User: The target is an ImmA/IrrE family metallo-endopeptidase from Levilactobacillus brevis.

Target sequence: MNRLPNRIRVNGIEYKVKVVKRLEDNDNSLWGISLYKKNTIKIRKGLTNQKQQQTLMHELTHVMFHEMGLDEQADDEKLVNQLGNAFYQLLADNPNLIKMGGINESND

Starting antibody Fv, numbered sequentially along its heavy (H:) and light (L:) chains: VH: QVQLQESGPELVKPGASVKISCKASGYNTSYIRFSWVKQSNGKSLEWIGIISLESGKTNYNQKFKGKATLTVDQASSTAYMQLNSLTSEDSAVYYCVRHGSYGFGNTYWGQGTTLTVSS VL: DIVLTQSPSSIYASLGERVTLTCKASQDDDIVLNWFQQKPGKSPKTLIYRDIVLKDGVPSRFSGGGSGQDYSLTISSLEFEDIGIYYCLQLLFYPLTFGGGTRLEIK

Modelled complex:
Amino acid sequence: MNRLPNRIRVNGIEYKVKVVKRLEDNDNSLWGISLYKKNTIKIRKGLTNQKQQQTLMHELTHVMFHEMGLDEQADDEKLVNQLGNAFYQLLADNPNLIKMGGINESND
Amino acid sequence: QVQLQESGPELVKPGASVKISCKASGYNTSYIRFSWVKQSNGKSLEWIGIISLESGKTNYNQKFKGKATLTVDQASSTAYMQLNSLTSEDSAVYYCVRHGSYGFGNTYWGQGTTLTVSS
Amino acid sequence: DIVLTQSPSSIYASLGERVTLTCKASQDDDIVLNWFQQKPGKSPKTLIYRDIVLKDGVPSRFSGGGSGQDYSLTISSLEFEDIGIYYCLQLLFYPLTFGGGTRLEIK
Repeated sequence: MNRLPNRIRVNGIEYKVKVVKRLEDNDNSLWGISLYKKNTIKIRKGLTNQKQQQTLMHELTHVMFHEMGLDEQADDEKLVNQLGNAFYQLLADNPNLIKMGGINESND
Repeated sequence: QVQLQESGPELVKPGASVKISCKASGYNTSYIRFSWVKQSNGKSLEWIGIISLESGKTNYNQKFKGKATLTVDQASSTAYMQLNSLTSEDSAVYYCVRHGSYGFGNTYWGQGTTLTVSS
Repeated sequence: DIVLTQSPSSIYASLGERVTLTCKASQDDDIVLNWFQQKPGKSPKTLIYRDIVLKDGVPSRFSGGGSGQDYSLTISSLEFEDIGIYYCLQLLFYPLTFGGGTRLEIK
């Protein structure tokens, strides 16, 4: 089924993640879009799970740059595409990476 | 620094054609789109169309199909607009507008090209 | 086609006053908006893109906002150099469409 989260917090800001049937655009088939004014990421329905996950990482890269005040970088689609793909692959290849934060035996 | 340099003013006769150029320079010019915008009487703004520098793919405002033809030269990062069958109603300032690869982010405007069609 | 209705058509305001311009989209779908300024005889200058993102070099007294189909441009404290015509432009759906403009003048 759909394995995308429906909410993600970036730099303290909560974004809704919506999977939508159609993603209206000018003449291109968009797979995803970040709407900063509405704190919303839309991902197109009907993509493979891998494509949706890659697209979400792409949109999260836009959002991370924007919310850190790096709007020039957020606007650079080549940078965002390459970095988003790198983040996706890094997490896919290293599933234990998330466990680094949970290795501490005491839960402070 | 991003810059758009349009070709200079044109004075042409009715029935002629004209080709206006717009050269992009500065950061990240490989994956951009160019729009063209007509401004009449210093107020009225109309979008003519858009072209991808990378693919040459175009989209036209239906109102300008047959009037305008958009092309690009990828090597020089230059967009061109040809206007055909000119009439006095084509007299206006024409702006090129640089967009990012998907067309809906930041934009940069050229200095404008004044076209005067005189009978 | 998406129609952008700008209001008011003219604003007369005092120096230092907070000024808000509006741009209403004809559809409830999410669009992507630029705001740009044009002074007489000059080329347009983009101020805001992606609805709310301030372009580099634009004074911080400018901000984008709004809710629903309403988009706004706010000048927190009007300065003399802000005189001109302000336009909204939607960029997500073809044909790209412009608002009719709001002329901003000092009283």

Advisor: The structures and binding effects are predictions rather than measurements, and may be mistaken.

User: Do L:Y49T and L:L92Y together make this a better binder? Framework residue L:Y49 rests against target D75, and L:L92 in CDR-L3 against target I33.

Advisor: No, a far worse one is predicted. No reliable bound arrangement emerges, so contacts cannot explain the drop, and neither substitution can be blamed individually.

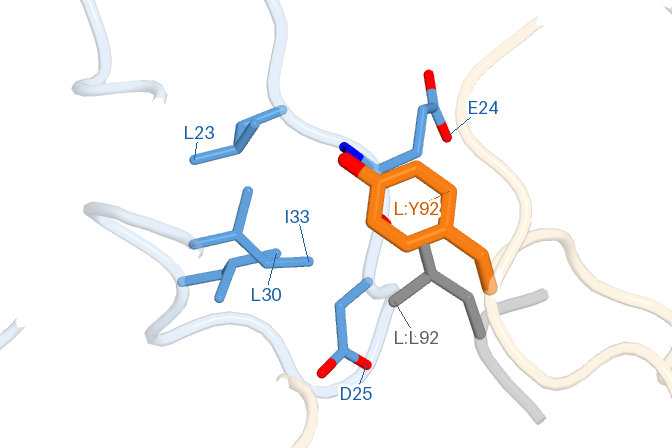
L:L92Y near target E24, L30 and I33, with the old side chain gray, the new one orange and target residues blue. These views use one predicted model apiece and draw its polar contacts as dashes; the text follows the consensus of the predictions, so the two can differ.

User: Is L:R50A a gain-of-affinity substitution? This CDR-L2 arginine hydrogen-bonds to the backbone of target S34 and lies against Y36.

Advisor: No, it sharply reduces predicted affinity, and the antibody's placement becomes uncertain. Alanine has neither arginine's reach nor its side-chain hydrogen-bond donors, so an anchor is probably lost.

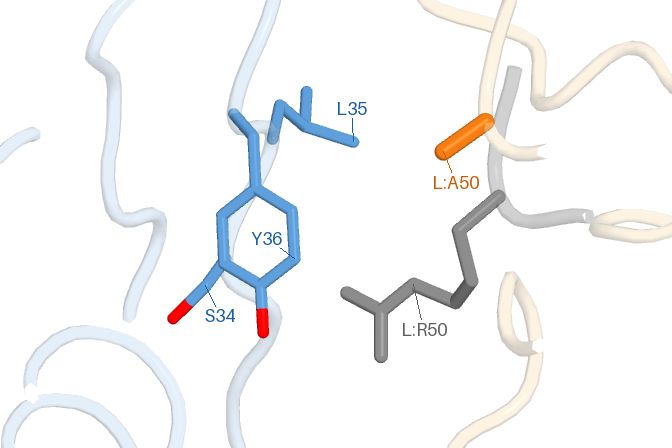
L:R50A beside target S34, L35 and Y36.

User: Describe how the variant with H:Y102R and L:Y94W binds compared with the incumbent, still the starting design. H:Y102 in CDR-H3 touches target E77, and L:Y94 in CDR-L3 touches N26.

Advisor: It is predicted to bind more tightly, and both substitutions carry forward. H:R102 forms salt bridges with target E59 and E77 and hydrogen-bonds to H62 and the G32 backbone, while L:W94 lies against D27. A long, positive side chain plausibly suits this acidic site, though the gain belongs to the pair.

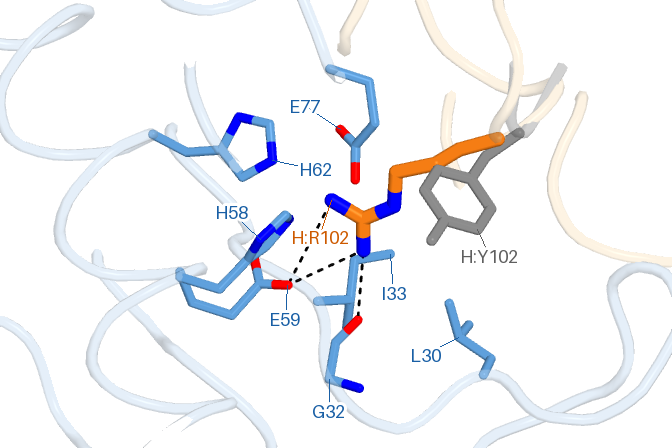
H:Y102R among target G32, E59, H62 and E77.

User: Will the target be bound less tightly after L:I52E? This CDR-L2 isoleucine sits against target Y36 and K37.

Advisor: Yes, far less tightly in the prediction, with no dependable binding geometry. Although K37 is positive, the position may need nonpolar contact with its hydrocarbon stem and the Y36 ring.

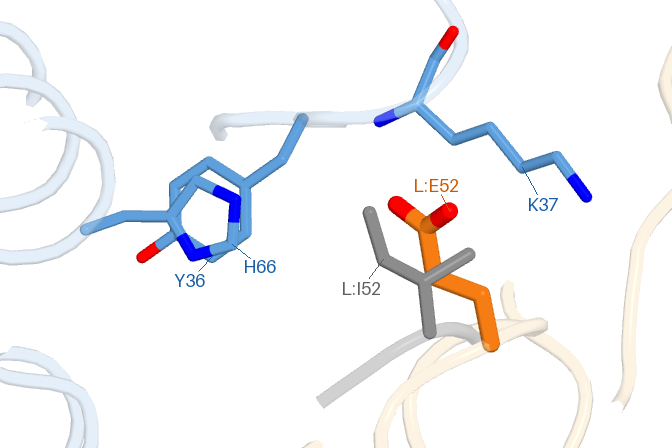
L:I52E near target Y36, K37 and H66.

User: Does L:D30R make this a better binder? The CDR-L1 aspartate touches target L35 and forms salt bridges with K38 and K42.

Advisor: No, the prediction is a worse one. Arginine finds no lasting partner, probably because it brings positive charge toward the lysines. A new hydrogen bond from H:N28 to target D76 does not make up the difference.

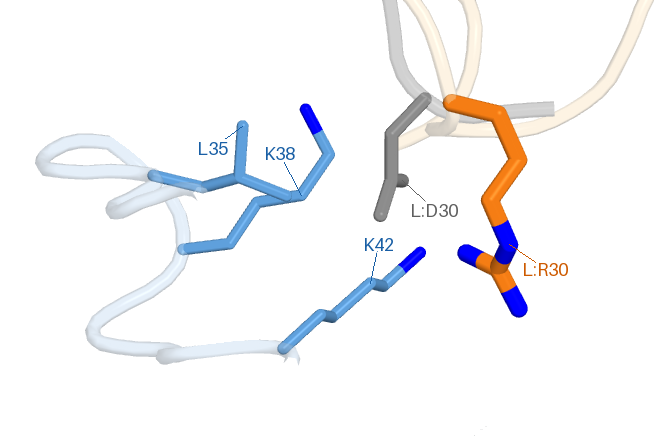
L:D30R with target L35, K38 and K42.

User: Is H:R102V a gain-of-affinity substitution? The incumbent's arginine engages target G32, E59, H62 and E77.

Advisor: No, it reduces computed affinity. Valine touches E77 and hydrogen-bonds to it through the backbone, but loses the other partners, presumably for lack of length and charge. The contacts of H:F104 with target I33 and L:W94 with D27 also disappear.

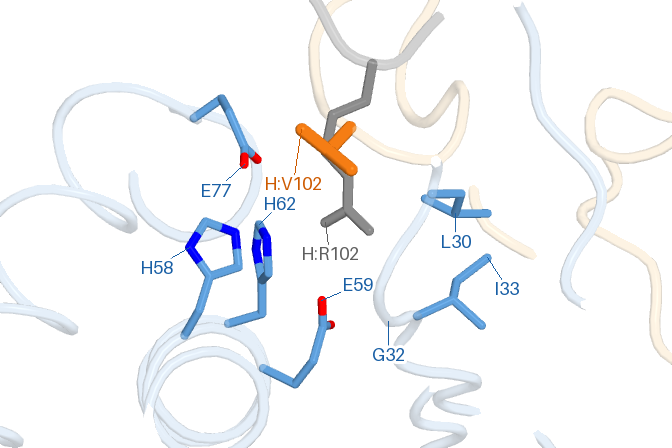
H:R102V among target G32, E59, H62 and E77.

User: Describe how H:R102I, replacing that same arginine and its polar network, binds compared with the incumbent.

Advisor: It is expected to bind more weakly. Isoleucine only leans on target E77, and L:W94 again leaves D27. Together with valine, this suggests that nonpolar contact cannot replace arginine's salt bridges and hydrogen bonds.

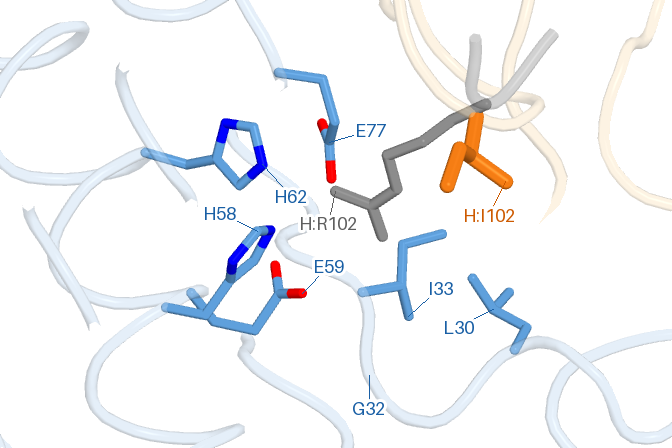
H:R102I among target G32, E59, H62 and E77.

User: Will the target be bound less tightly after H:F104E? This CDR-H3 phenylalanine covers target L30 and I33.

Advisor: Yes, modelled binding is much weaker. Glutamate keeps I33 but loses L30. Setting a charge against this hydrophobic patch likely costs favorable contact with water and offers little in return.

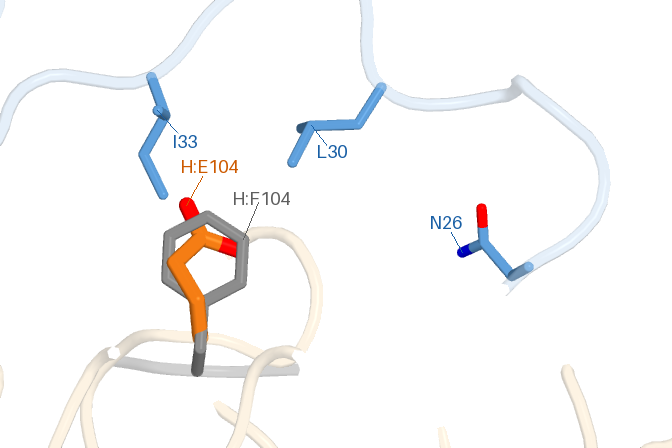
H:F104E near target N26, L30 and I33.

User: Does L:V53P make this a better binder? The CDR-L2 valine contacts target Y36 and D71.

Advisor: No, it is predicted to be worse. Proline holds neither contact, and neighboring L:I52 trades target K37 for H66 and D71. Proline's constrained backbone may change how the loop sits.

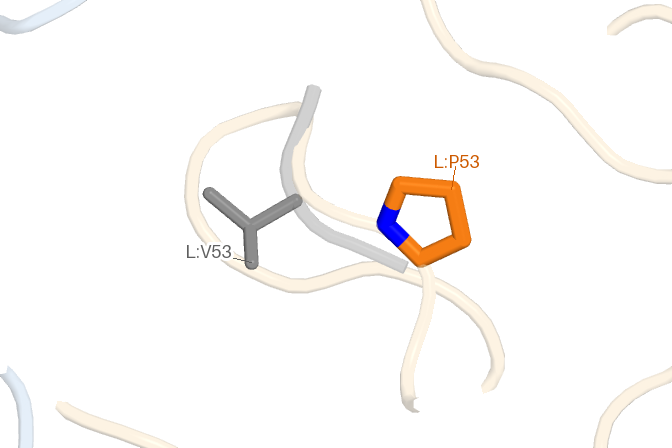
L:V53P, with the old binder overlaid on the new pose and no target residue near enough to draw.

User: Is H:S101V a gain-of-affinity substitution? This CDR-H3 serine only grazes target E77.

Advisor: No, predicted affinity is about the same, so serine stays. Valine makes fuller contact with E77, while L:W94 loses target D27, and the changes may offset each other.

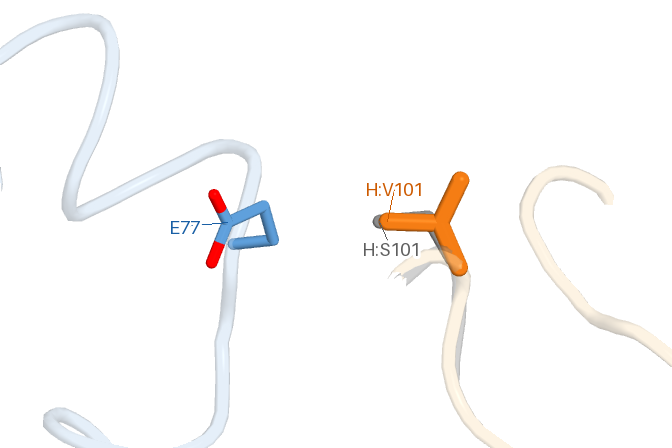
H:S101V beside target E77.

User: Describe how the L:L91Y variant binds compared with the incumbent. This CDR-L3 leucine has no consistent contact with the target.

Advisor: It binds more weakly in the prediction. Tyrosine just brushes target N26. L:D56 loses contact with E72 and L:W94 with D27, while H:Y31 and H:S101 settle against E77. The larger ring may disturb nearby loops, but the contacts give no clear cause.

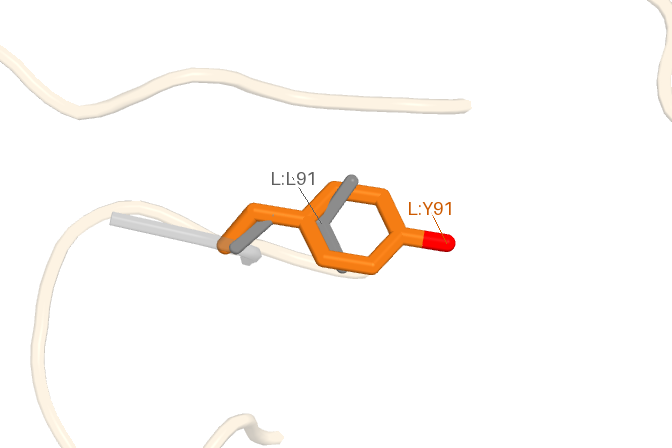
L:L91Y, with no target residue close enough to show.

User: Will the target be bound less tightly after H:N106E? This CDR-H3 asparagine hydrogen-bonds through its backbone to target D75.

Advisor: No, about equally tightly by prediction, and the incumbent stays. The backbone bond survives, though glutamate puts negative charge near D75. New contacts from H:S101 to target D75 and E77 may balance that repulsion and losses elsewhere, including the L:Y49 contact with D75.

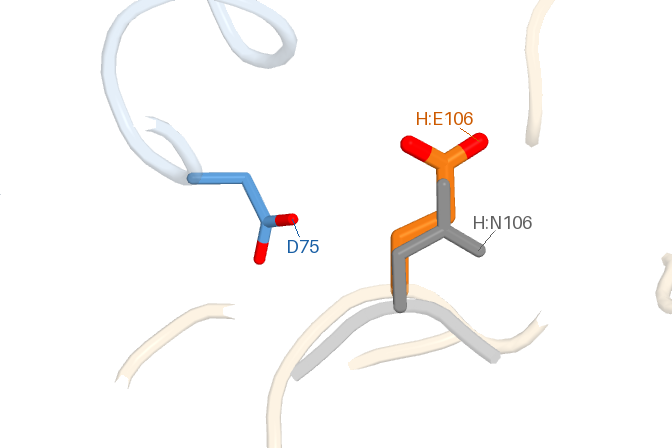
H:N106E beside target D75.

User: Does L:D56N make this a better binder? The CDR-L2 aspartate lies against target E72, with their negative charges close together.

Advisor: Yes, it is predicted to, and the variant becomes the incumbent. Asparagine keeps the contact and hydrogen-bonds to E72, probably turning repulsion into attraction with little change in size. Elsewhere, H:S101 gains a backbone-to-backbone hydrogen bond with target D75, and H:Y31 meets E77.

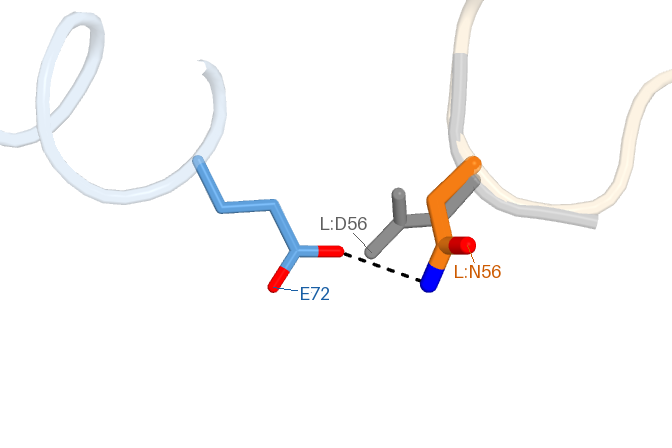
L:D56N beside target E72.

User: Are H:G100P and L:F93S together a gain-of-affinity pair? The CDR-H3 glycine skims target D75, and the CDR-L3 phenylalanine rests on E24.

Advisor: No, they greatly reduce computed affinity. Neither new residue keeps hold of the target. H:Y31 loses target E77 and K78, and H:K57 its salt bridge with D27, although the light chain gains bonds to K37, K38 and K42. A distorted CDR-H3, the missing aromatic ring, or both could be responsible.

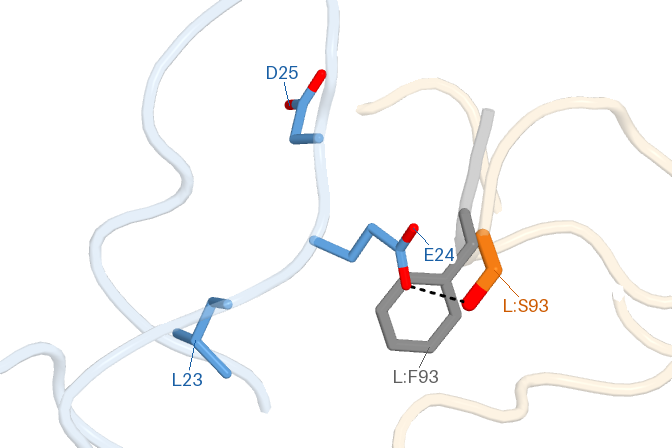
L:F93S near target L23, E24 and D25.

User: Describe how the L:I52N variant binds compared with the incumbent, whose isoleucine still contacts target Y36 and K37.

Advisor: It is predicted to bind far more weakly. Asparagine makes only glancing contact with Y36, K37 and H66, and H:S101 loses target D75 and E77. Since neutral asparagine and charged glutamate both fare badly, lost hydrophobic contact is the likely common cause.

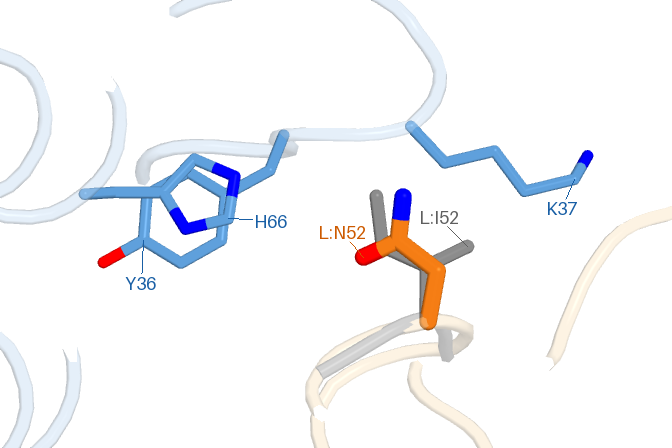
L:I52N near target Y36, K37 and H66.

User: Which design comes out best overall?

Advisor: The one carrying H:Y102R, L:Y94W and L:D56N. It is predicted to bind far better than the start, with moderate confidence in its modelled interface.

Final sequence: VH: QVQLQESGPELVKPGASVKISCKASGYNTSYIRFSWVKQSNGKSLEWIGIISLESGKTNYNQKFKGKATLTVDQASSTAYMQLNSLTSEDSAVYYCVRHGSRGFGNTYWGQGTTLTVSS VL: DIVLTQSPSSIYASLGERVTLTCKASQDDDIVLNWFQQKPGKSPKTLIYRDIVLKNGVPSRFSGGGSGQDYSLTISSLEFEDIGIYYCLQLLFWPLTFGGGTRLEIK

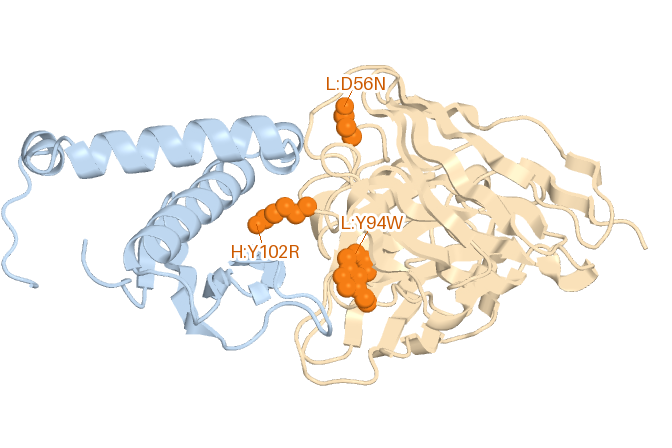
The final complex, with the target pale blue, the binder pale orange, and H:Y102R, L:Y94W and L:D56N as orange spheres.

User: What does this target want from a binder?

Advisor: The predictions favor charges matched to each patch. Arginine at H:102 reaches target E59 and E77 and outperforms valine and isoleucine, although its gain over tyrosine is never separated from L:Y94W. Aspartate at L:30 suits target K38 and K42, and a neutral amide at L:56 suits E72.

They also favor keeping L:R50 on the target's S34 backbone, aromatic H:F104 over L30 and I33, and branched, nonpolar L:I52 and L:V53 around Y36. H:101 and H:106 tolerate the substitutions tried, without benefit.

They disfavor positive charge at L:30, polar residues at L:52, glutamate at H:104, proline at L:53 and tyrosine at L:91. L:Y49, L:L92, H:G100 and L:F93 are safest retained, though that evidence comes only from paired substitutions.